User: A lysine on a helix of my target, a DUF4160 domain-containing protein, faces acidic residues in an antibody Fv.

Target: MPKIAEWGRIRIYMYYPPKEHPPCHIHIKGIGCEVSVDFLGNILKGISICFSTSEWKNVMNWINNHQKELQENCTRAQNHRNLNSIPYP

Starting Fv: VH: EVKLVESGGGLVQPGGSLRLSCATSGFTSNLILLAWVRQPPGKALEWLAFIIASPNIATTDYSASVKGRFTISRDNSQSILYLQMNTLRAEDSATYYCARDSDETDAMAYWGQGTLVTVSA VL: QVLMTQTPLSLPVSLGDQASISCRSSQSLVLSGGVTYLEWYLQKPGQSPKLLIYKVSNRFSGVPDRFSGSGSGTDFTLKISRVEAEDLGVYYCFQTSTRPPTFGGGTKLEIK

Predicted structure:
């Protein structure tokens, strides 16, 4: 599963099909926790409580800032192409 | 200039409901973190909830003391955030503040003036 | 939840004194990246709280340099080098390193 971003203890991944089907989403990993969210920030699986308030806000801000890059990576994943790293913030 | 204004406080009976508003202006960021904090008369501040919001994002969290009874929502313009308070109890009597972070600090840099909620029989 | 304990509860001072306020957390606030989200707020009589210090030791814009924050792990201190009348009120520490965010119980700085 390719890592598409990281900062602090946060690591962000996107799966290739067929492991998961649409809608487009990402996996946010920290120490001892994992949460999947769509590009609107809705939690699809897991709970976010193990991330600090600022960590969680920073993830939401990153999603908000990189909507186009996230959508491009989702399209690339559907076509089995290498994913682009997305910068922080 | 950043400005937060709470409204909607008042007197309510136990078991009742009340909706507080936080009107926001002067913000330039697309994404905000807004917290609700309360203070019973003569007592300490208590964090209640936050919302992290932009046109595309809305995610919330609540303290155990209010989870299931209080709900944050927003209007379509995102200029007004609401705190719906249901099943009110005497211990919910407090001044309620909304507070907003700044990107520079990751801390509650901006506060409203507060609105008083009194829950009494 | 992380318990934040402030001491003293009340701190009577004369103007011009140094004041020192302690905040202790029930667990370490240091995240694995080294960041600590520990803040100090002042609530003057009849006013809303105002941010003084963020991330342990950084003064917010407009806060006089007589305020300084320090500490690590579980023990944090706010110092005021020369107390002025405008500094009177209740000081709160606040942490957001561990959810839910929690305030300390407050320390009232008042005239002797």
């Amino acid at each position: 599963m390719p890592k598409i971003a990281e900062w602090g203890r946060i690591r962000i991944y996107m799966y290739y099909p067929p492991k998961e089907h649409p809608p487009c989403h990402i996996h946010i990993k920290g120490i001892g926790c994992e949460v999947s969210v769509d590009f609107l920030g809705n939690i699809l699986k897991g709970i976010s409580i193990c991330f600090s308030t600022s960590e969680w806000k920073n993830v939401m801000n990153w999603i908000n800032n990189h909507q186009k890059e996230l959508q491009e990576n989702c399209t690339r994943a559907q076509n089995h192409r290498n994913l682009n790293s997305i910068p922080y913030p | 200039e950043v400005k937060l204004v709470e409204s909607g406080g008042g007197l309510v009976q136990p078991g009742g409901s009340l909706r507080l508003s936080c009107a926001t202006s002067g913000f330039t960021s697309n994404l905000i973190l807004l917290a609700w904090v309360r203070q019973p008369p003569g007592k300490a501040l208590e964090w209640l909830a936050f919302i992290i919001a932009s046109p595309n994002i809305a995610t919330t969290d609540y303290s155990a003391s209010v989870k299931g009874r209080f709900t944050i929502s927003r209007d379509n313009s995102q200029s007004i955030l609401y705190l719906q308070m249901n099943t009110l109890r005497a211990e919910d009597s407090a001044t309620y503040y909304c507070a907003r972070d700044s990107d520079e600090t990751d801390a509650m840099a901006y506060w409203g003036q507060g609105t008083l909620v009194t829950v009494s029989a | 939840q992380v318990l934040m304990t402030q001491t003293p509860l009340s701190l009577p001072v004369s103007l011009g004194d140094q004041a020192s306020i302690s905040c202790r957390s029930s667990q370490s606030l240091v995240l694995s990246g080294g960041v600590t989200y520990l803040e100090w707020y002042l609530q003057k009589p009849g006013q809303s709280p105002k941010l003084l210090i963020y991330k342990v030791s950084n003064r917010f814009s407009g806060v006089p340099d007589r305020f300084s924050g320090s500490g690590s792990g579980t023990d944090f201190t706010l110092k005021i080098s020369r107390v002025e009348a405008e500094d009177l009120g209740v000081y709160y520490c606040f942490q957001t390193s561990t959810r839910p965010p929690t305030f300390g119980g407050g320390t009232k700085l008042e005239i002797k």

How do they meet?

Model: That lysine, target K57, forms salt bridges with HC D101 and D103 in CDR-H3. HC and LC denote the binder's heavy and light chains, each numbered sequentially. CDR-H2 covers target L40, W56 and M60, while CDR-L3 lies along target S48 to T53. Every structure and binding effect here comes from a prediction model's assessment of the interface, not from measurement.

User: Should I expect HC L33N to boost binding?

Model: No, expect a steep decline. In CDR-H1, the leucine rests against target K57, and with asparagine the complex cannot be placed reliably. A polar amide probably suits the lysine's hydrocarbon stem poorly.

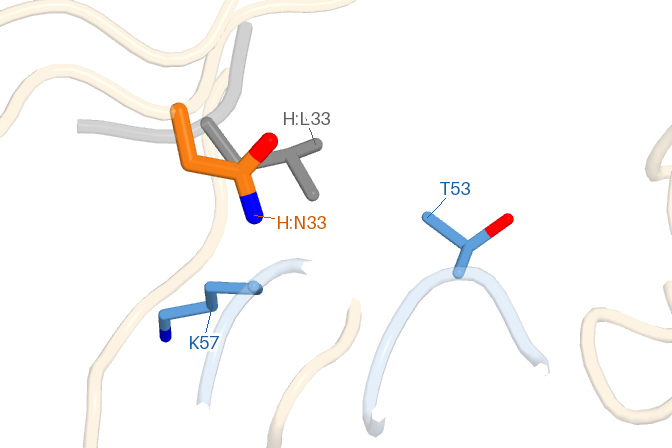
HC L33N beside target T53 and K57, with the old side chain gray, the new one orange and target residues blue. Throughout, dashed lines are the polar contacts of just the one model drawn; some don't hold up in repeat predictions, and the text doesn't count them.

User: HC D103E/LC R99Y: keep or toss, binding-wise?

Model: Toss; predicted binding worsens greatly. HC D103 pairs with target K57, while LC R99 hydrogen-bonds to target S48 and touches I49, S52 and T53. The variant has no dependable arrangement, and either the longer acid or the bulky ring could be responsible.

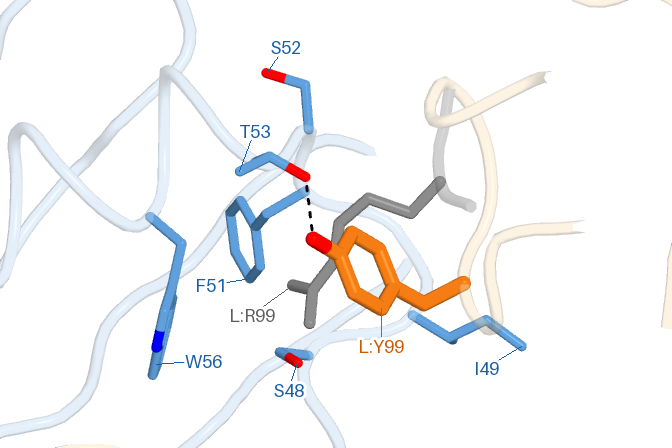
LC R99Y near target S48, I49, F51 and W56.

User: State how HC L31R/I57V alters the interaction.

Model: The predicted interaction is greatly diminished. HC L31 and I57 both cover target M60 and N64, and no credible docking remains after the changes. Adding charge near target K57 or trimming the nonpolar cover might explain it.

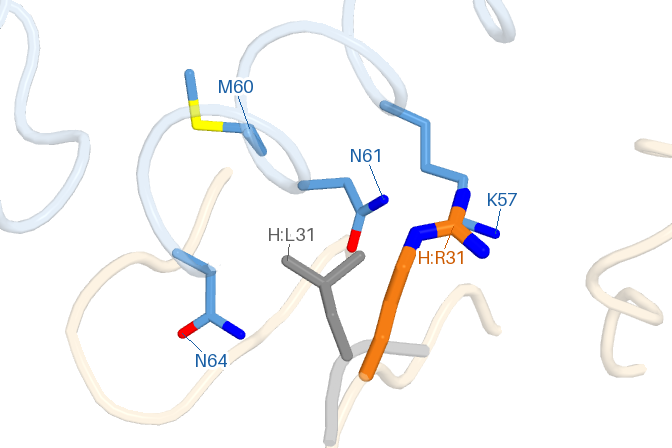
HC L31R, overlaid on the earlier pose, with target K57, M60, N61 and N64.

User: What's the effect of HC D101R/D106N on binding?

Model: Negative, and strongly so in the prediction. HC D101 pairs with target K57, and HC D106 lies against target S54. The variant's placement is uncertain. Repulsion between arginine and lysine is plausible, though the trial removes both acids together.

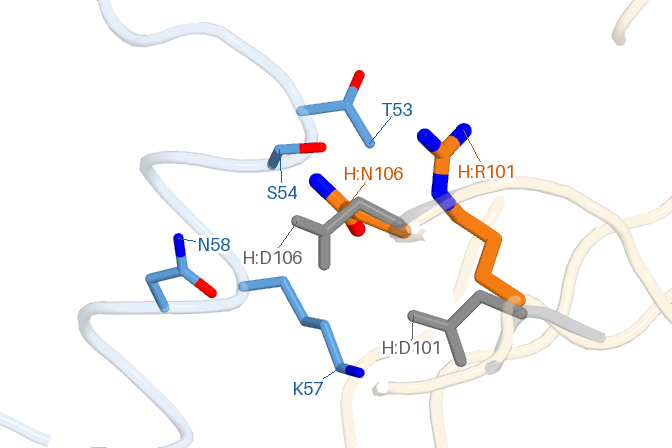
HC D101R/D106N, overlaid on the earlier pose, with target S54 and K57.

User: Should I expect LC T96L to boost binding?

Model: No, expect a large drop. The threonine's backbone hydrogen-bonds to that of target T53, whereas leucine yields no trustworthy complex. Its larger side chain may prevent that close approach.

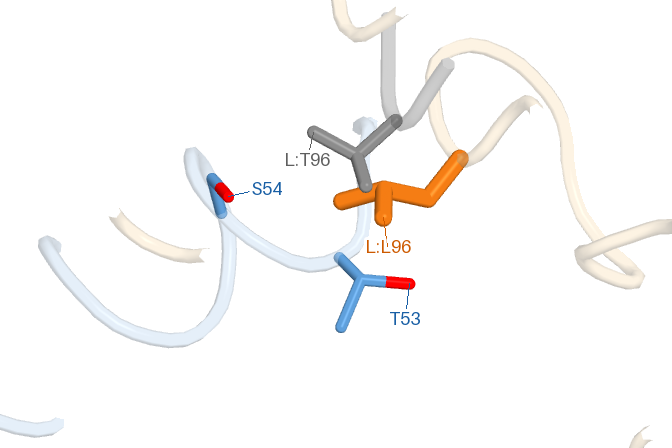
LC T96L beside target T53 and S54.

User: HC F50L/I57M: keep or toss?

Model: Toss; modelled binding worsens. Methionine retains isoleucine's contacts with target L40, M60, I63 and N64. However, leucine only grazes target T53, where the ring sits snugly, and HC I52 loses target W56. Looser packing may be the cost, though neither change is isolated.

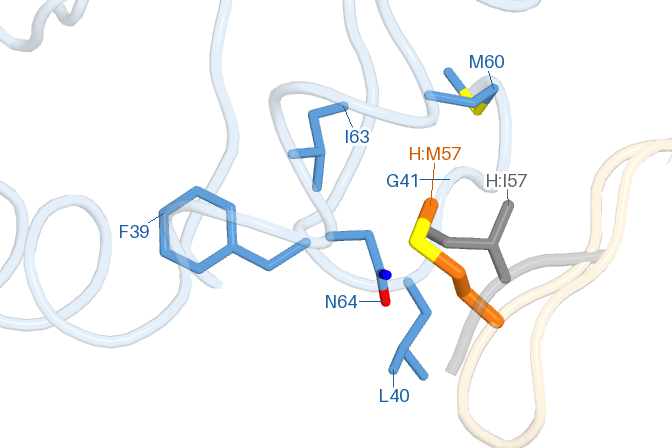
HC I57M among target L40, M60, I63 and N64.

User: State how HC N56R/LC L31Q alters the interaction.

Model: It is predicted to be enhanced, so this replaces the starting Fv as the working design. HC N56 merely brushes target L40, N64 and Q67, whereas arginine settles against Q67. LC position 31 skims target R9, S52 and E55 either way. Arginine's reach may help, but the gain belongs to the pair.

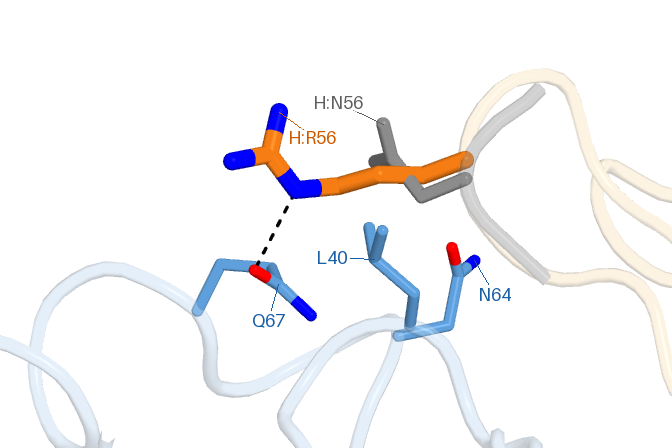
HC N56R with target L40, N64 and Q67.

User: What does HC I32V do to binding?

Model: Neutral, by prediction. Isoleucine has no consistent target contact, and valine only just reaches target K57, so little seems at stake. The working design keeps isoleucine.

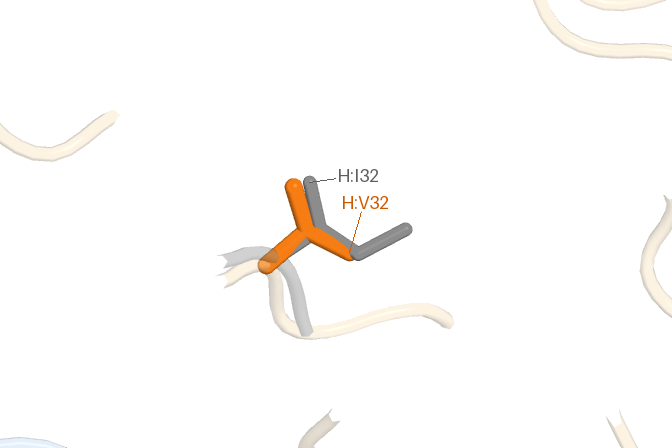
HC I32V, with no target residue close enough to draw.

User: Should I expect HC R56F/LC P101T to boost binding?

Model: No, expect a decline. Phenylalanine lies against target Q67 as arginine does, and threonine, like proline, hardly meets target T53. The contacts leave this loss unexplained.

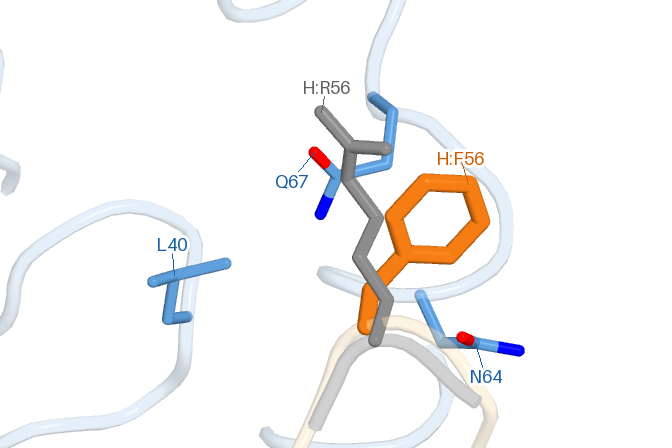
HC R56F near target L40, N64 and Q67.

User: HC S54T/T59I: keep or toss?

Model: Toss; computed binding worsens. The new threonine preserves the hydrogen bond to target N64 and adds packing there, while isoleucine extends the contact with target M60 to G41. Other contacts appear too, but HC L31 leaves target M60 and HC D101 stops nestling against target K57. The extra bulk may shift the fit unfavorably.

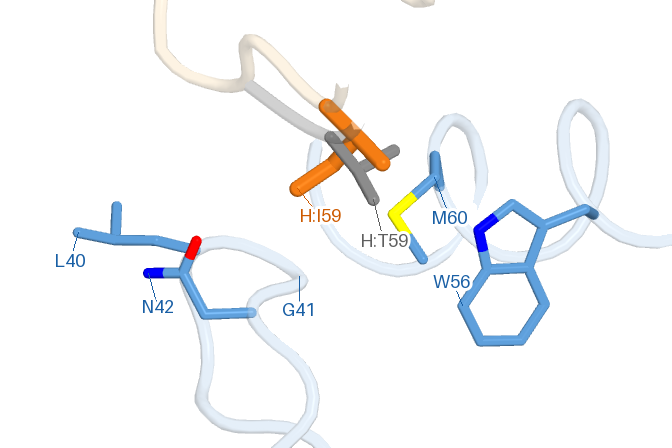
HC T59I among target L40, G41, W56 and M60.

User: State how HC N30Q alters the interaction.

Model: It leaves the predicted interaction essentially unaltered. Neither amide engages the target steadily, which probably makes the added length irrelevant. The change is not carried forward.

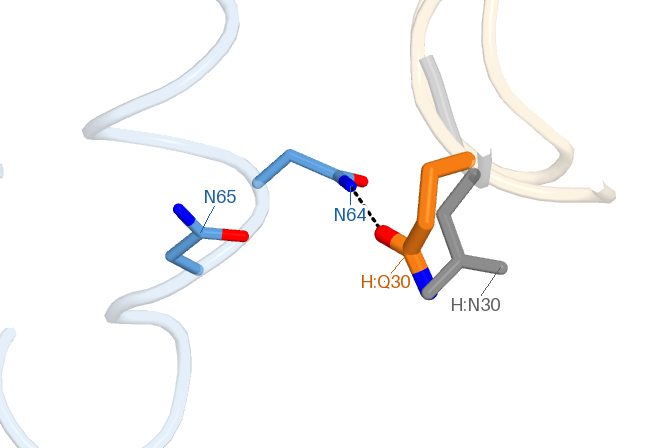
HC N30Q near target N64 and N65.

User: What's the effect of LC R99T?

Model: Negative, according to the model. Threonine keeps target I49 and hydrogen-bonds to the F51 backbone, but gives up arginine's bonds to S48 and packing against S52 and T53. Elsewhere, HC F50 switches from target T53 to W56, HC A58 gains a backbone bond to target L40, and packing around target K57 thins. A small polar side chain may cover too little here.

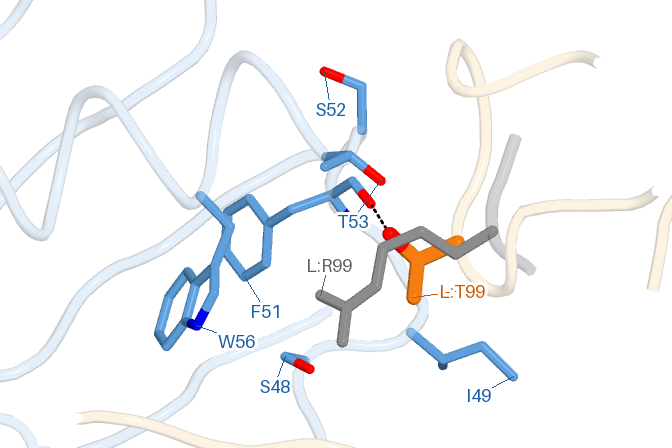
LC R99T with target S48, I49, F51 and T53.

User: Should I expect LC R99M to boost binding?

Model: Yes, a boost is predicted, and it joins the working design. Methionine loses arginine's hydrogen bonds to target S48, but lies against S48, T53 and W56 and pairs backbones with F51. HC F50 and A58 change contacts as in the threonine trial, and HC T59 bonds to the backbone of target G41. Since threonine also bonds to target F51, nonpolar contact with W56 is the likelier advantage.

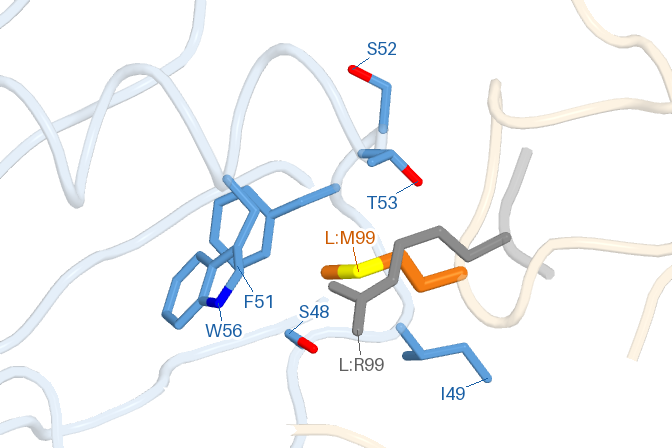
LC R99M with target S48, F51, T53 and W56.

User: HC D101P: keep or toss?

Model: Toss; expected binding worsens sharply. Proline removes a salt bridge to target K57, and no convincing complex emerges. Both the lost charge and a constrained CDR-H3 backbone could contribute.

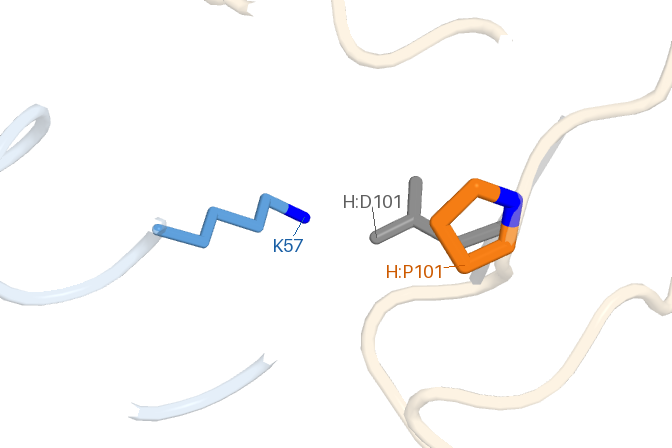
HC D101P, overlaid on the earlier pose, with target K57.

User: State how LC Q31V/M99I alters the interaction.

Model: The modelled interaction is enhanced, and both changes enter the working design. Valine sits against target S52 and E55, which glutamine only skims. Isoleucine leaves target S48 but keeps the F51 backbone bond and fits against F51, S52, T53 and W56. HC L31 also picks up target N64. Compact nonpolar branches seem to suit this stretch, though their separate contributions are unknown.

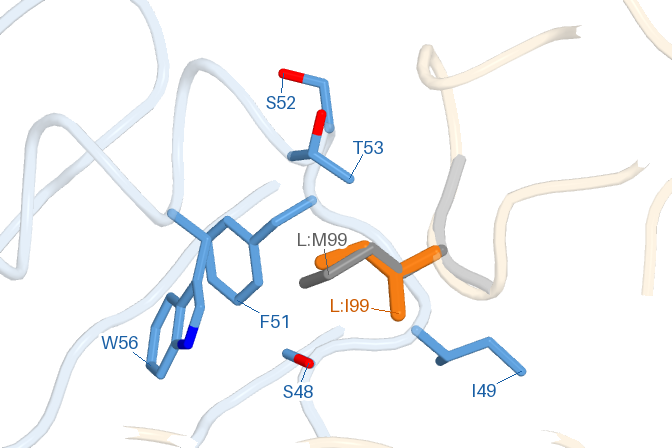
LC M99I among target F51, S52, T53 and W56.

User: How does LC Y37F/S97R affect binding?

Model: Negatively, the model predicts. Phenylalanine keeps tyrosine's packing but lacks its hydrogen bond to target S54. Arginine retains serine's backbone bond to target S52 and adds a bond to C50, yet brings positive charge near target R9. LC V31 and T96 also lose packing. The missing hydroxyl, the repulsion or both may be at fault.

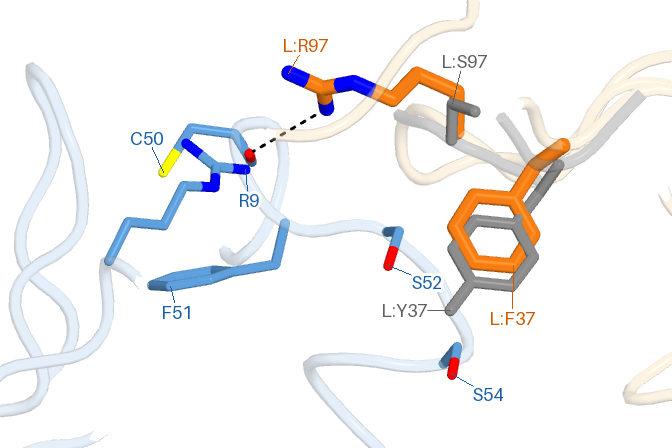
LC Y37F/S97R with target R9, C50, S52 and S54.

User: Should I expect HC I57K/A58V to boost binding?

Model: No, expect a severe decline. HC I57 covers target L40, M60 and N64, and HC A58 pairs backbones with target L40. The variant finds no reliable position. Burying a charge or crowding that backbone bond could account for this.

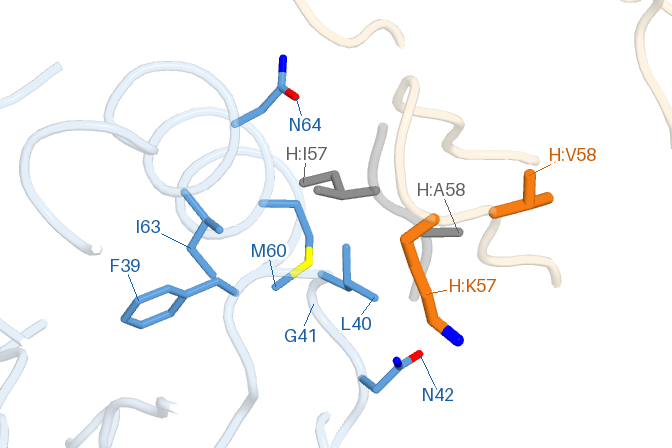
HC I57K/A58V near target L40, G41, M60 and N64.

User: Which design comes out best, and what does this target want?

Model: The best carries HC N56R/LC L31V/LC R99I and is predicted to bind far better than the start.

Its sequence: VH: EVKLVESGGGLVQPGGSLRLSCATSGFTSNLILLAWVRQPPGKALEWLAFIIASPRIATTDYSASVKGRFTISRDNSQSILYLQMNTLRAEDSATYYCARDSDETDAMAYWGQGTLVTVSA VL: QVLMTQTPLSLPVSLGDQASISCRSSQSLVVSGGVTYLEWYLQKPGQSPKLLIYKVSNRFSGVPDRFSGSGSGTDFTLKISRVEAEDLGVYYCFQTSTIPPTFGGGTKLEIK

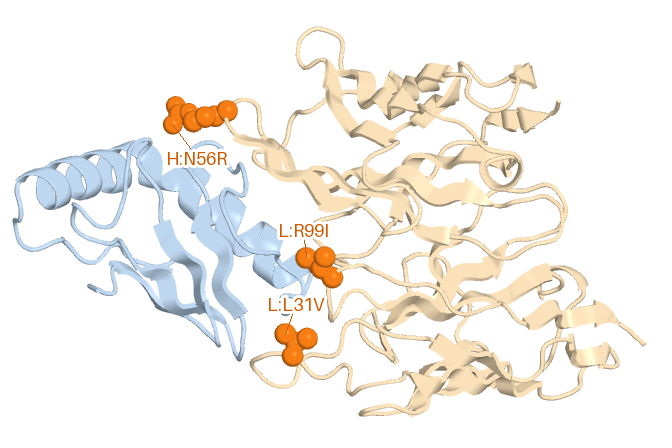
The whole final complex, with the target pale blue, the binder pale orange and side chains that differ from the start as orange spheres.

The predictions favor aspartates at HC 101 and 103 facing target K57, with leucine retained at HC 33. Around target M60 they favor nonpolar cover from HC L31, I52 and I57, with the ring of HC F50 against target T53 and W56. Small residues at HC 54, 58 and 59 supply hydrogen bonds to target N64, L40 and G41, and arginine at HC 56 reaches target Q67.

On the light chain, they favor backbone pairing of LC 96, 97 and 99 with target T53, S52 and F51. The clearest side-chain preference is for a medium-sized nonpolar residue at LC 99. Valine at LC 31 and tyrosine at LC 37 also appear suitable, though that evidence comes from paired changes.

They disfavor proline at HC 101, leucine at LC 96 and threonine at LC 99. Paired trials also argue against positive charge near target K57 or R9, or over the nonpolar patch of target L40 and M60.